A binder at this site has to satisfy several kinds of chemistry at once. The target, a DUF1652 domain-containing protein from Pseudomonas, presents a strand with backbone groups available for hydrogen bonding, next to helices that mix hydrophobic side chains with arginines and glutamates. The problem is to cover the greasy parts while leaving the polar and charged groups with partners, whether protein or water.

The target sequence: MISFLELRHILETSFLPTCCICEVDVNQILTIRLISPTTHEVELTVTGIDAQSLTSSRAMARLVMEIKEEARSQASQPVKPYQRKIT

The starting binder, a nanobody: QVQLQESGGGLVQAGGSLRLSCAGSGRTSSLFTRAWFRQAPGKEREFVSSINGWSDSTVYRDSVKGRFTIARDNAANAVYLQMNSLKPEDTAVYYCAAYSYVRQRYYWGQGTQVTVSS

In silico complex, binder last:
């Protein structure tokens, strides 16, 4: 099984040159934040990711690809900074 | 915005089979987990099955394992629930759901009735 440090490293390097902050909580739930290299603001936050869902390189590649695609989509329609989640 | 529409419900005899379909509109990327829930009259909505968008990992409620199969078709933006060996206790309104890891919320369909006669 890949360690959380190795997983964090892989994820954070997969988004270069975009800065990626990957955090894991006590329940092994990941939060991934992409930081704009030009504005230094958070461009995208993805939360609720079970770290154990990332045990294969295929799953990691899919997740990275989809986060990149979501970030490109968000850049064409910026979200206001002050938004609440509705559950 | 994401909209979901179920189809394939109906009346079937015990031991029979049905295939539910869930068509999605809007963006339902791999940053979603797609799921089926069901609700019988007078009961709480309960989880049936899910499929993760990036790992393809599936989860099943114990009472449906081996009888129900969830599948995803990314090209059609669709999710299916193959229901075999149906029992009267499977009678419920079945809801398609999509959980967004970006928005941290569920999106729900309107539901489709499944009735299993004994």
């Amino acid at each position: 099984m890949i360690s959380f440090l190795e997983l964090r490293h892989i994820l954070e390097t997969s988004f270069l040159p975009t800065c990626c902050i990957c955090e894991v909580d006590v329940n092994q739930i990941l939060t991934i934040r992409l930081i704009s290299p030009t504005t230094h603001e958070v461009e995208l936050t993805v939360t609720g990711i079970d770290a154990q869902s990332l045990t294969s390189s295929r799953a990691m590649a899919r997740l990275v690809m989809e986060i990149k695609e979501e970030a490109r989509s968000q850049a064409s329609q910026p979200v206001k900074p002050y938004q609440r989640k509705i559950t | 915005q994401v909209q979901l529409q179920e189809s394939g419900g109906g009346l079937v005899q015990a031991g029979g089979s049905l295939r539910l379909s869930c068509a999605g509109s809007g963006r339902t990327s791999s940053l979603f987990t797609r799921a089926w829930f069901r609700q019988a009259p007078g009961k709480e909505r309960e989880f049936v099955s899910s499929i993760n968008g990036w790992s393809d990992s599936t989860v099943y409620r114990d009472s449906v394992k081996g009888r129900f199969t969830i599948a995803r078709d990314n090209a059609a933006n669709a999710v299916y629930l193959q229901m075999n060996s149906l029992k009267p206790e499977d009678t419920a309104v079945y809801y398609c759901a999509a959980y967004s890891y970006v928005r941290q919320r569920y999106y729900w369909g309107q539901g489709t009735q499944v009735t299993v006669s004994s």

Every structure here is a computer model, and every binding outcome is a prediction drawn from it, not a measurement. Residues are numbered sequentially along each chain, without an antibody numbering scheme. Each variant is built on the best design so far, the incumbent, and compared with it.

In the starting model, the binder's CDR1 loop lies against a target helix: Arg27 forms a salt bridge with Glu70, Ser30 touches Glu66, and Leu31 rests on Glu66, Ile67 and Glu70. From CDR2, Trp54 covers the target's Ile49, Ser53, Arg62 and Leu63, while Asp56 pairs with Arg62. In CDR3, Tyr101 and Gln104 meet the target strand around Thr47.

The first variant combines Y101L and R105Y in CDR3, and it scores far below the incumbent. The binder's Tyr101 makes a backbone-to-backbone hydrogen bond with the target's Thr47 and lies against Gly48. Leucine keeps that bond and touches Val46 through Gly48, while Tyr105 reaches the target's Lys85, where arginine had no steady partner. The binder's Gln104, however, loses its hydrogen bond to Thr47. The new contacts evidently don't compensate, and either mutation could be responsible.

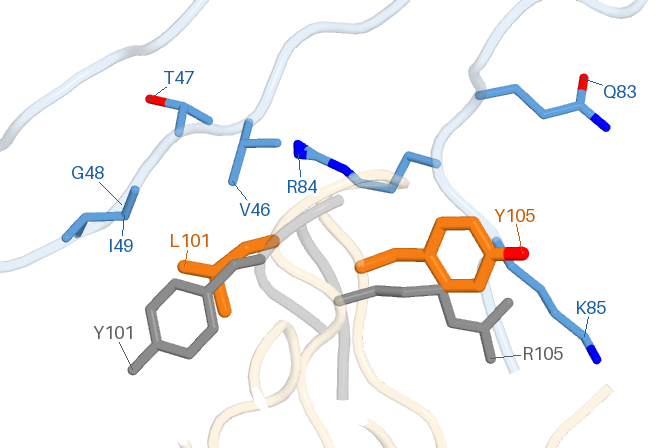
Y101L and R105Y with target residues Val46 to Ile49 and Gln83 to Lys85, showing old side chains in gray, new ones in orange and the target's residues in blue. Dashes in these pictures mark polar contacts in a single prediction; the text counts only contacts that most of the models share.

With V102S and R105F, also in CDR3, the modelled interaction gets much weaker. The binder's Val102 only grazes the target around Leu44, Val46 and Glu70, whereas serine hydrogen-bonds to Glu70. Phe105 settles against the target's Arg84, and Gln104 again lets go of Thr47. Trading a hydrophobic touch for a polar bond may pay poorly, since serine and glutamate can both bond to water anyway, but the two mutations can't be separated.

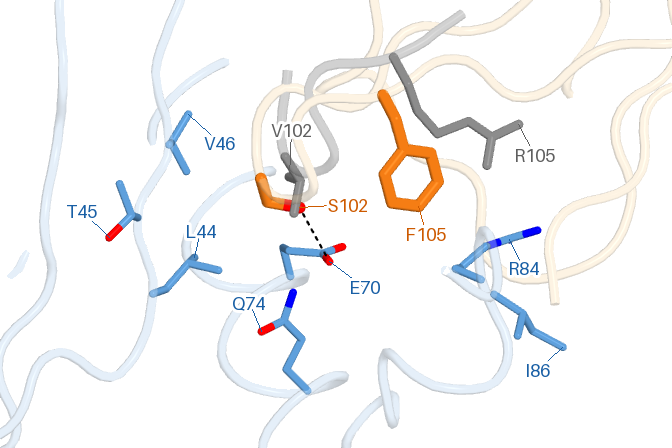
V102S and R105F with target residues including Leu44, Val46, Glu70 and Arg84.

Y101W on its own scores far below the incumbent. The binder no longer has a dependable modelled position, so there are no new contacts to read. Tryptophan is aromatic like tyrosine, but its larger ring system may not fit over the target's Gly48 while the backbones stay paired.

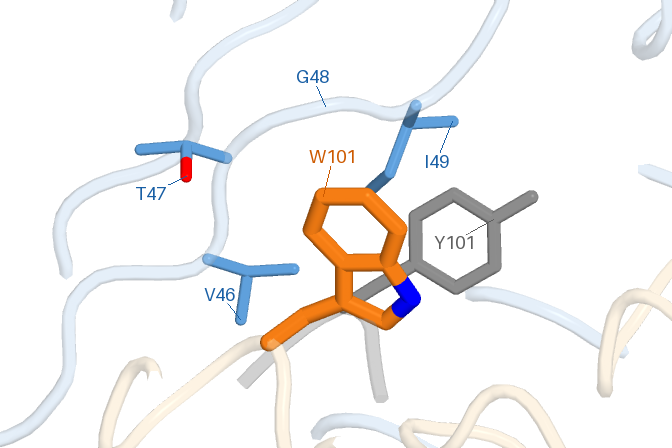
Y101W beside the target's Val46, Thr47, Gly48 and Ile49.

In CDR2, W54I together with S55Y makes the modelled interaction weaker. Isoleucine retains Trp54's packing on the target's Ile49 and Leu63 and its backbone hydrogen bond to Arg62. It gives up the packing on Arg62 and Ser53, along with a hydrogen bond to Ser53. Tyr55 touches Ser53 just as serine did, and the Gln104 bond to Thr47 disappears. A smaller hydrophobic group plausibly does only part of tryptophan's job, though S55Y may share the cost.

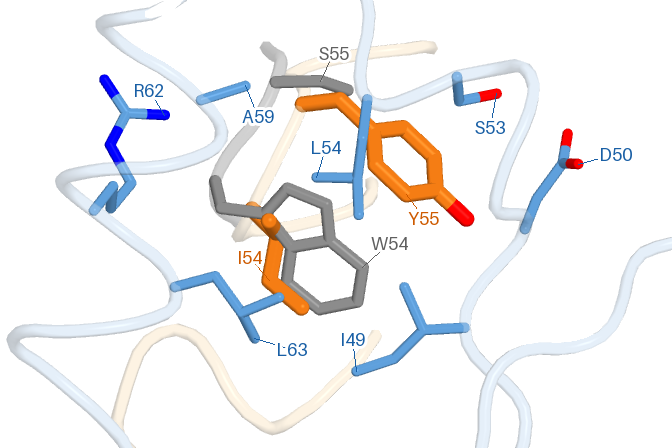
W54I and S55Y with target residues including Ile49, Ser53, Arg62 and Leu63.

Pairing R27K in CDR1 with V102A in CDR3 gives a variant that scores well below the incumbent, by a large margin. Lys27 forms its salt bridge with the target's Glu69 instead of Glu70, which now pairs with the binder's Arg103 and touches Ala102. Over in CDR2, Trp54 stops packing on Ser53. Both mutations look conservative, yet together they rearrange the charge pairing along the helix.

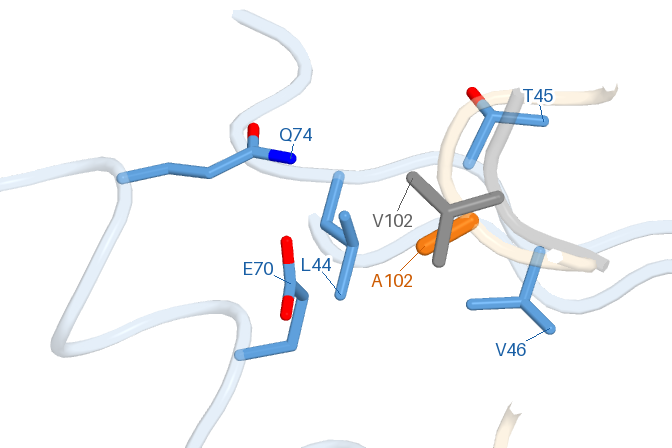
V102A with the target's Leu44, Thr45, Val46, Glu70 and Gln74.

The single mutation W54Y sharply weakens the modelled interaction. Tyrosine still touches the target's Ile49 and hydrogen-bonds to Ser53, and it adds packing on Leu54 and a bond to the backbone of Asp50. But the contacts with Arg62 and Leu63 are gone, as is the Gln104 bond to Thr47. This suggests that tryptophan's value lies in spanning the patch from Ile49 to Leu63, which takes more than simply being aromatic.

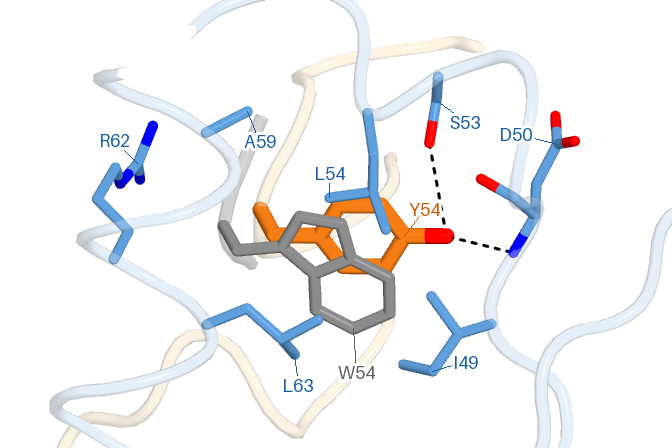
W54Y with target residues including Ile49, Asp50, Ser53, Leu54, Arg62 and Leu63.

Y101N scores far lower than the incumbent, and the model cannot place the binder reliably. Asparagine has the same backbone atoms that tyrosine uses to bond with the target's Thr47. A short, polar side chain may offer too little packing against the strand to hold those atoms in place.

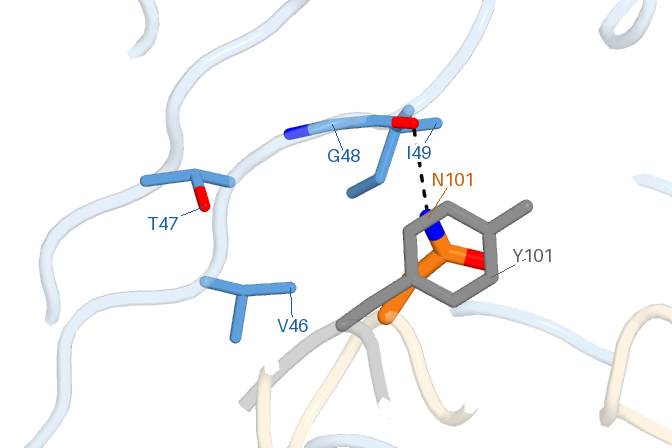
Y101N next to the target strand from Val46 to Ile49.

When D56N is combined with Y101I, the modelled interaction gets much weaker and no trustworthy arrangement emerges. Neutralizing the binder's Asp56 removes the charge that pairs with the target's Arg62. Isoleucine puts a branch right beside the backbone that bonds to Thr47. Either could be disruptive.

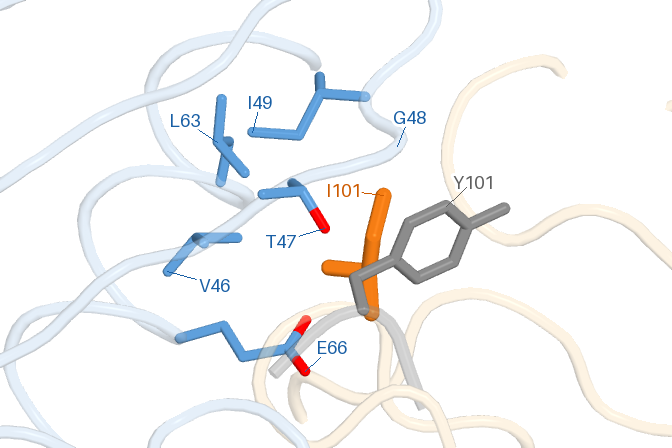
Y101I with the target's Val46 to Ile49, Leu63 and Glu66.

R27K with Y101T also lands far below the incumbent, leaving the binder's placement uncertain. Threonine suits strands in general but has little of tyrosine's surface to lay over the target's Gly48. Since the residue that pairs with the target's Glu70 changes too, the loss can't be assigned to threonine alone.

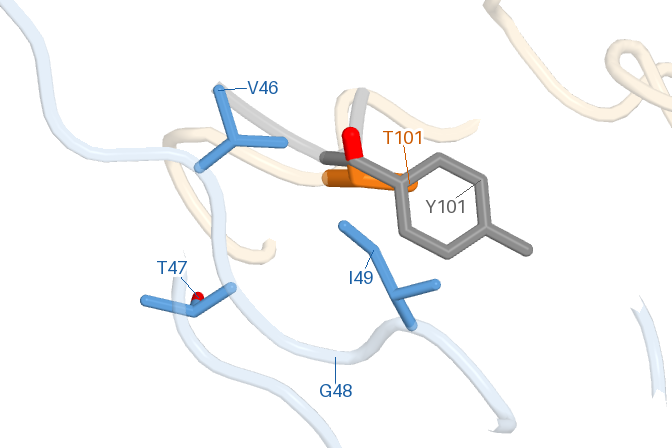
Y101T, with the variant laid onto the earlier design's pose, beside the target's Val46 to Ile49.

S29E, in CDR1, makes the modelled interaction far weaker. The binder's Ser29 only brushes the target's Glu66, and glutamate finds no steady partner. Ser30 loses its packing on Glu66 and Trp54 its packing on Ser53, although Leu31 gains Val46 and Tyr101 gains Ile49. A likely cause is repulsion, as the new negative charge sits near a helix carrying Glu66, Glu69 and Glu70.

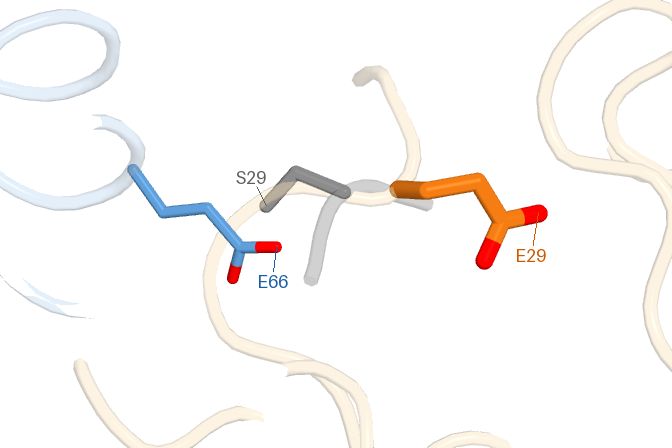
S29E and the target's Glu66.

The CDR1 pair S30G and T33D scores above the incumbent. Gly30 only skims the target's Glu66, where serine packed against it, and position 33 has no steady target contact as either threonine or aspartate. The contacts don't explain the gain. Glycine may let the loop adopt a more comfortable backbone shape, but neither mutation is tested alone. Both are carried forward in the new incumbent.

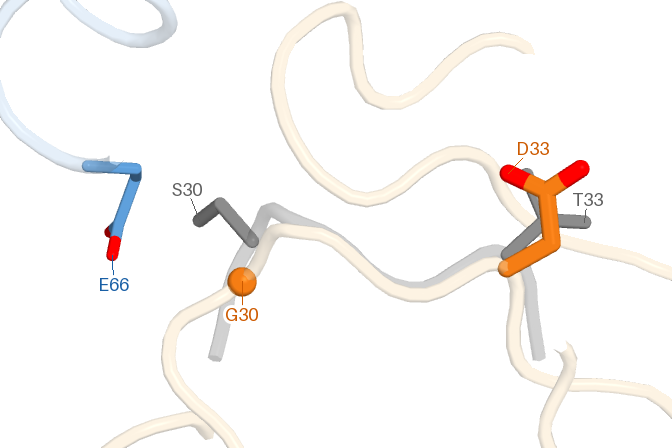
S30G and T33D, with the target's Glu66.

On this background, Y101L by itself gives a weaker modelled interaction. Leucine again preserves the backbone bond to the target's Thr47 and packs along Val46 to Gly48. Around it, the binder's Gln104 swaps its original Thr47 hydrogen bond for one to that residue's backbone, Val102 leaves Glu70, and Trp54 stops packing on Ser53. Leucine seems to have enough hydrophobic surface to keep the binder seated, but not the shape to preserve the neighboring contacts.

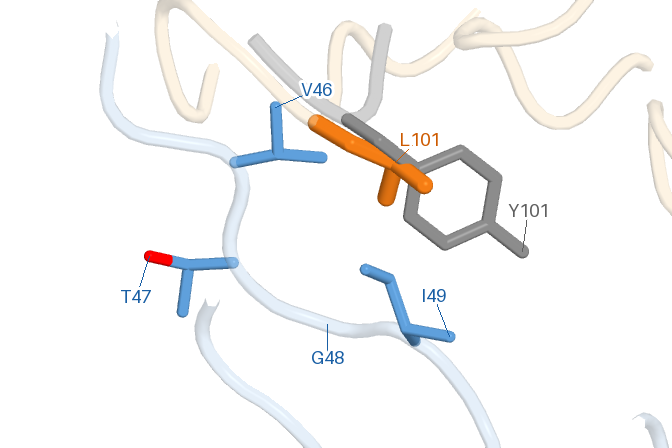
Y101L against the target's Val46, Thr47, Gly48 and Ile49.

A variant carrying D56R and Y101S scores far below the incumbent and has no reliable docked position. Arginine replaces the negative partner of the target's Arg62 with a like charge, while serine strips away the ring that covers Gly48. Both are plausible liabilities, and their shares are unknown.

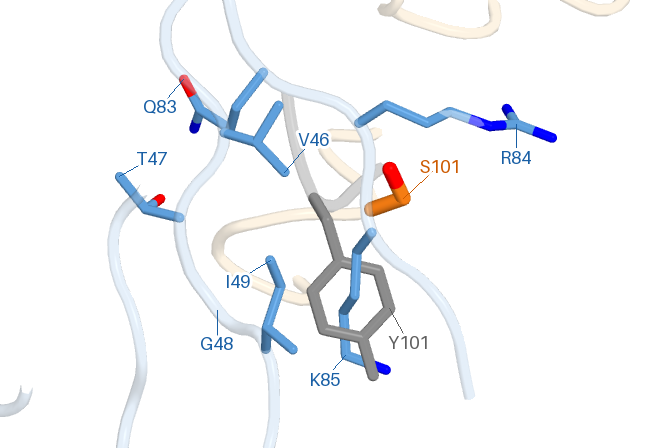
Y101S with target residues Val46 to Ile49 and Gln83 to Lys85.

Under Y101R, the modelled interaction weakens greatly, and the complex is too uncertain to interpret. Arginine has ample length, but it is flexible and charged, and the target's Val46 to Ile49 offers no acidic side chain to meet it. Size alone doesn't appear to replace tyrosine.

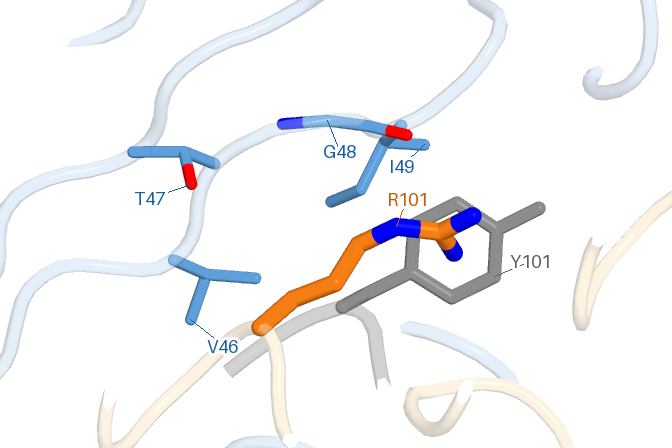
Y101R beside the target strand from Val46 to Ile49.

With T28I in CDR1, the modelled interaction gets stronger. Neither threonine nor isoleucine makes steady contact with the target, so the interface offers no direct explanation. The mutation keeps a branched side chain while removing a hydroxyl, which might influence how the loop presents the binder's Arg27 and Leu31. The variant becomes the incumbent, with Ile28 joining Gly30 and Asp33.

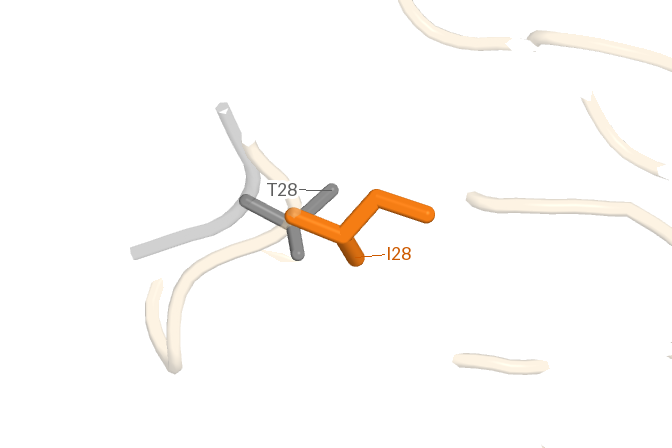
T28I, with no target residue close enough to be drawn.

W54Q scores far beneath the incumbent, and the model no longer settles on a convincing complex. Glutamine can donate a hydrogen bond, as tryptophan does to the target's Ser53, but it lacks a broad nonpolar face for Ile49 and Leu63. Together with the isoleucine and tyrosine variants, this points to hydrophobic coverage as the main job of position 54.

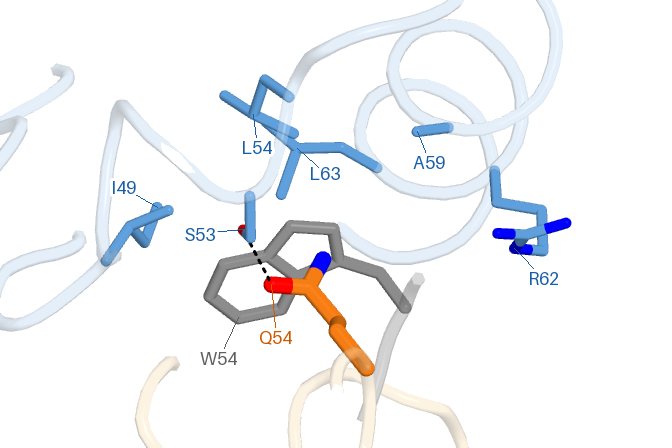
W54Q with target residues including Ile49, Ser53, Arg62 and Leu63.

S57T, in CDR2, leaves the modelled interaction essentially unchanged. The position makes no steady target contact before or after, and the extra methyl group presumably has little to help or hinder. The incumbent keeps its serine.

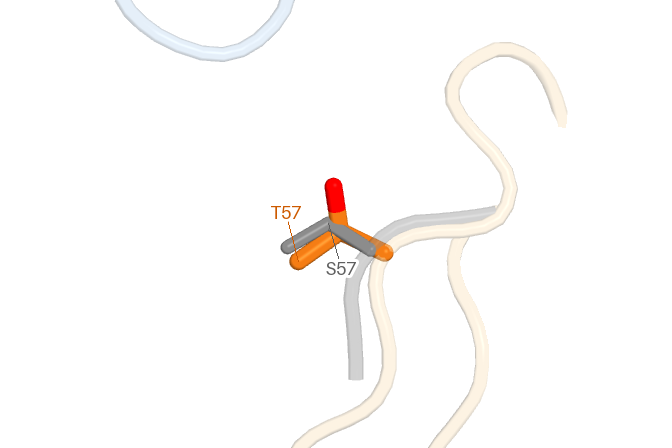
S57T, with no target residue near enough to appear.

Y101Q scores far below the incumbent, without a dependable position for the binder. Glutamine reaches farther than asparagine but is similarly polar, and probably makes a poor substitute for a flat ring against the target's Gly48.

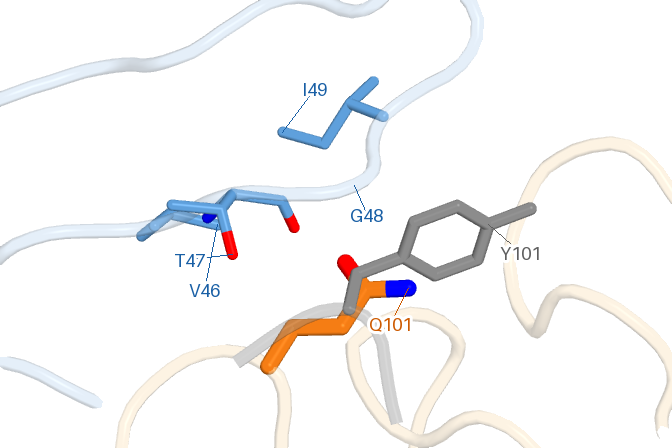
Y101Q with the target's Val46, Thr47, Gly48 and Ile49.

The best design overall carries T28I, S30G and T33D, all in CDR1, and it scores far above the start, with a confidently predicted interface. The original anchors remain. In its model, the binder's Gly30 and Gly53 make backbone hydrogen bonds to the target's Glu66 and Arg62 respectively, Asp56 pairs with both Arg58 and Arg62, and Val102 packs on Leu44 and Glu70.

Its sequence: QVQLQESGGGLVQAGGSLRLSCAGSGRISGLFDRAWFRQAPGKEREFVSSINGWSDSTVYRDSVKGRFTIARDNAANAVYLQMNSLKPEDTAVYYCAAYSYVRQRYYWGQGTQVTVSS

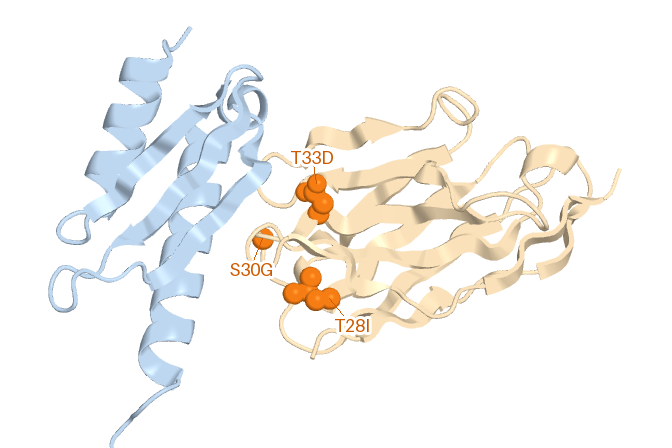
The whole final complex, with the target in pale blue, the binder in pale orange and side chains that differ from the start as orange spheres.

For this target, the predictions favor two aromatic anchors on the binder. Position 54 wants tryptophan, broad enough to span the target's Ile49 and Leu63 while bonding to Ser53. Position 101 wants tyrosine, lying over Gly48 with its backbone paired to Thr47. Leucine keeps the binder seated there at a cost, whereas the bulkier, polar and charged replacements fare much worse.

Around those anchors, the favored model puts the binder's Arg27 against Glu70, Asp56 against Arg58 and Arg62, hydrophobic Leu31 and Val102 against the glutamate-bearing helix, and Gln104 on Thr47. The evidence for these is less direct, because they are changed only in combination or not at all.

The predictions argue against a negative charge at position 29, near the target's glutamates, and against accepting new peripheral contacts at the expense of the central ones. They favor leaving the anchors intact and adjusting CDR1 around them, with isoleucine at 28 and the pairing of glycine at 30 with aspartate at 33.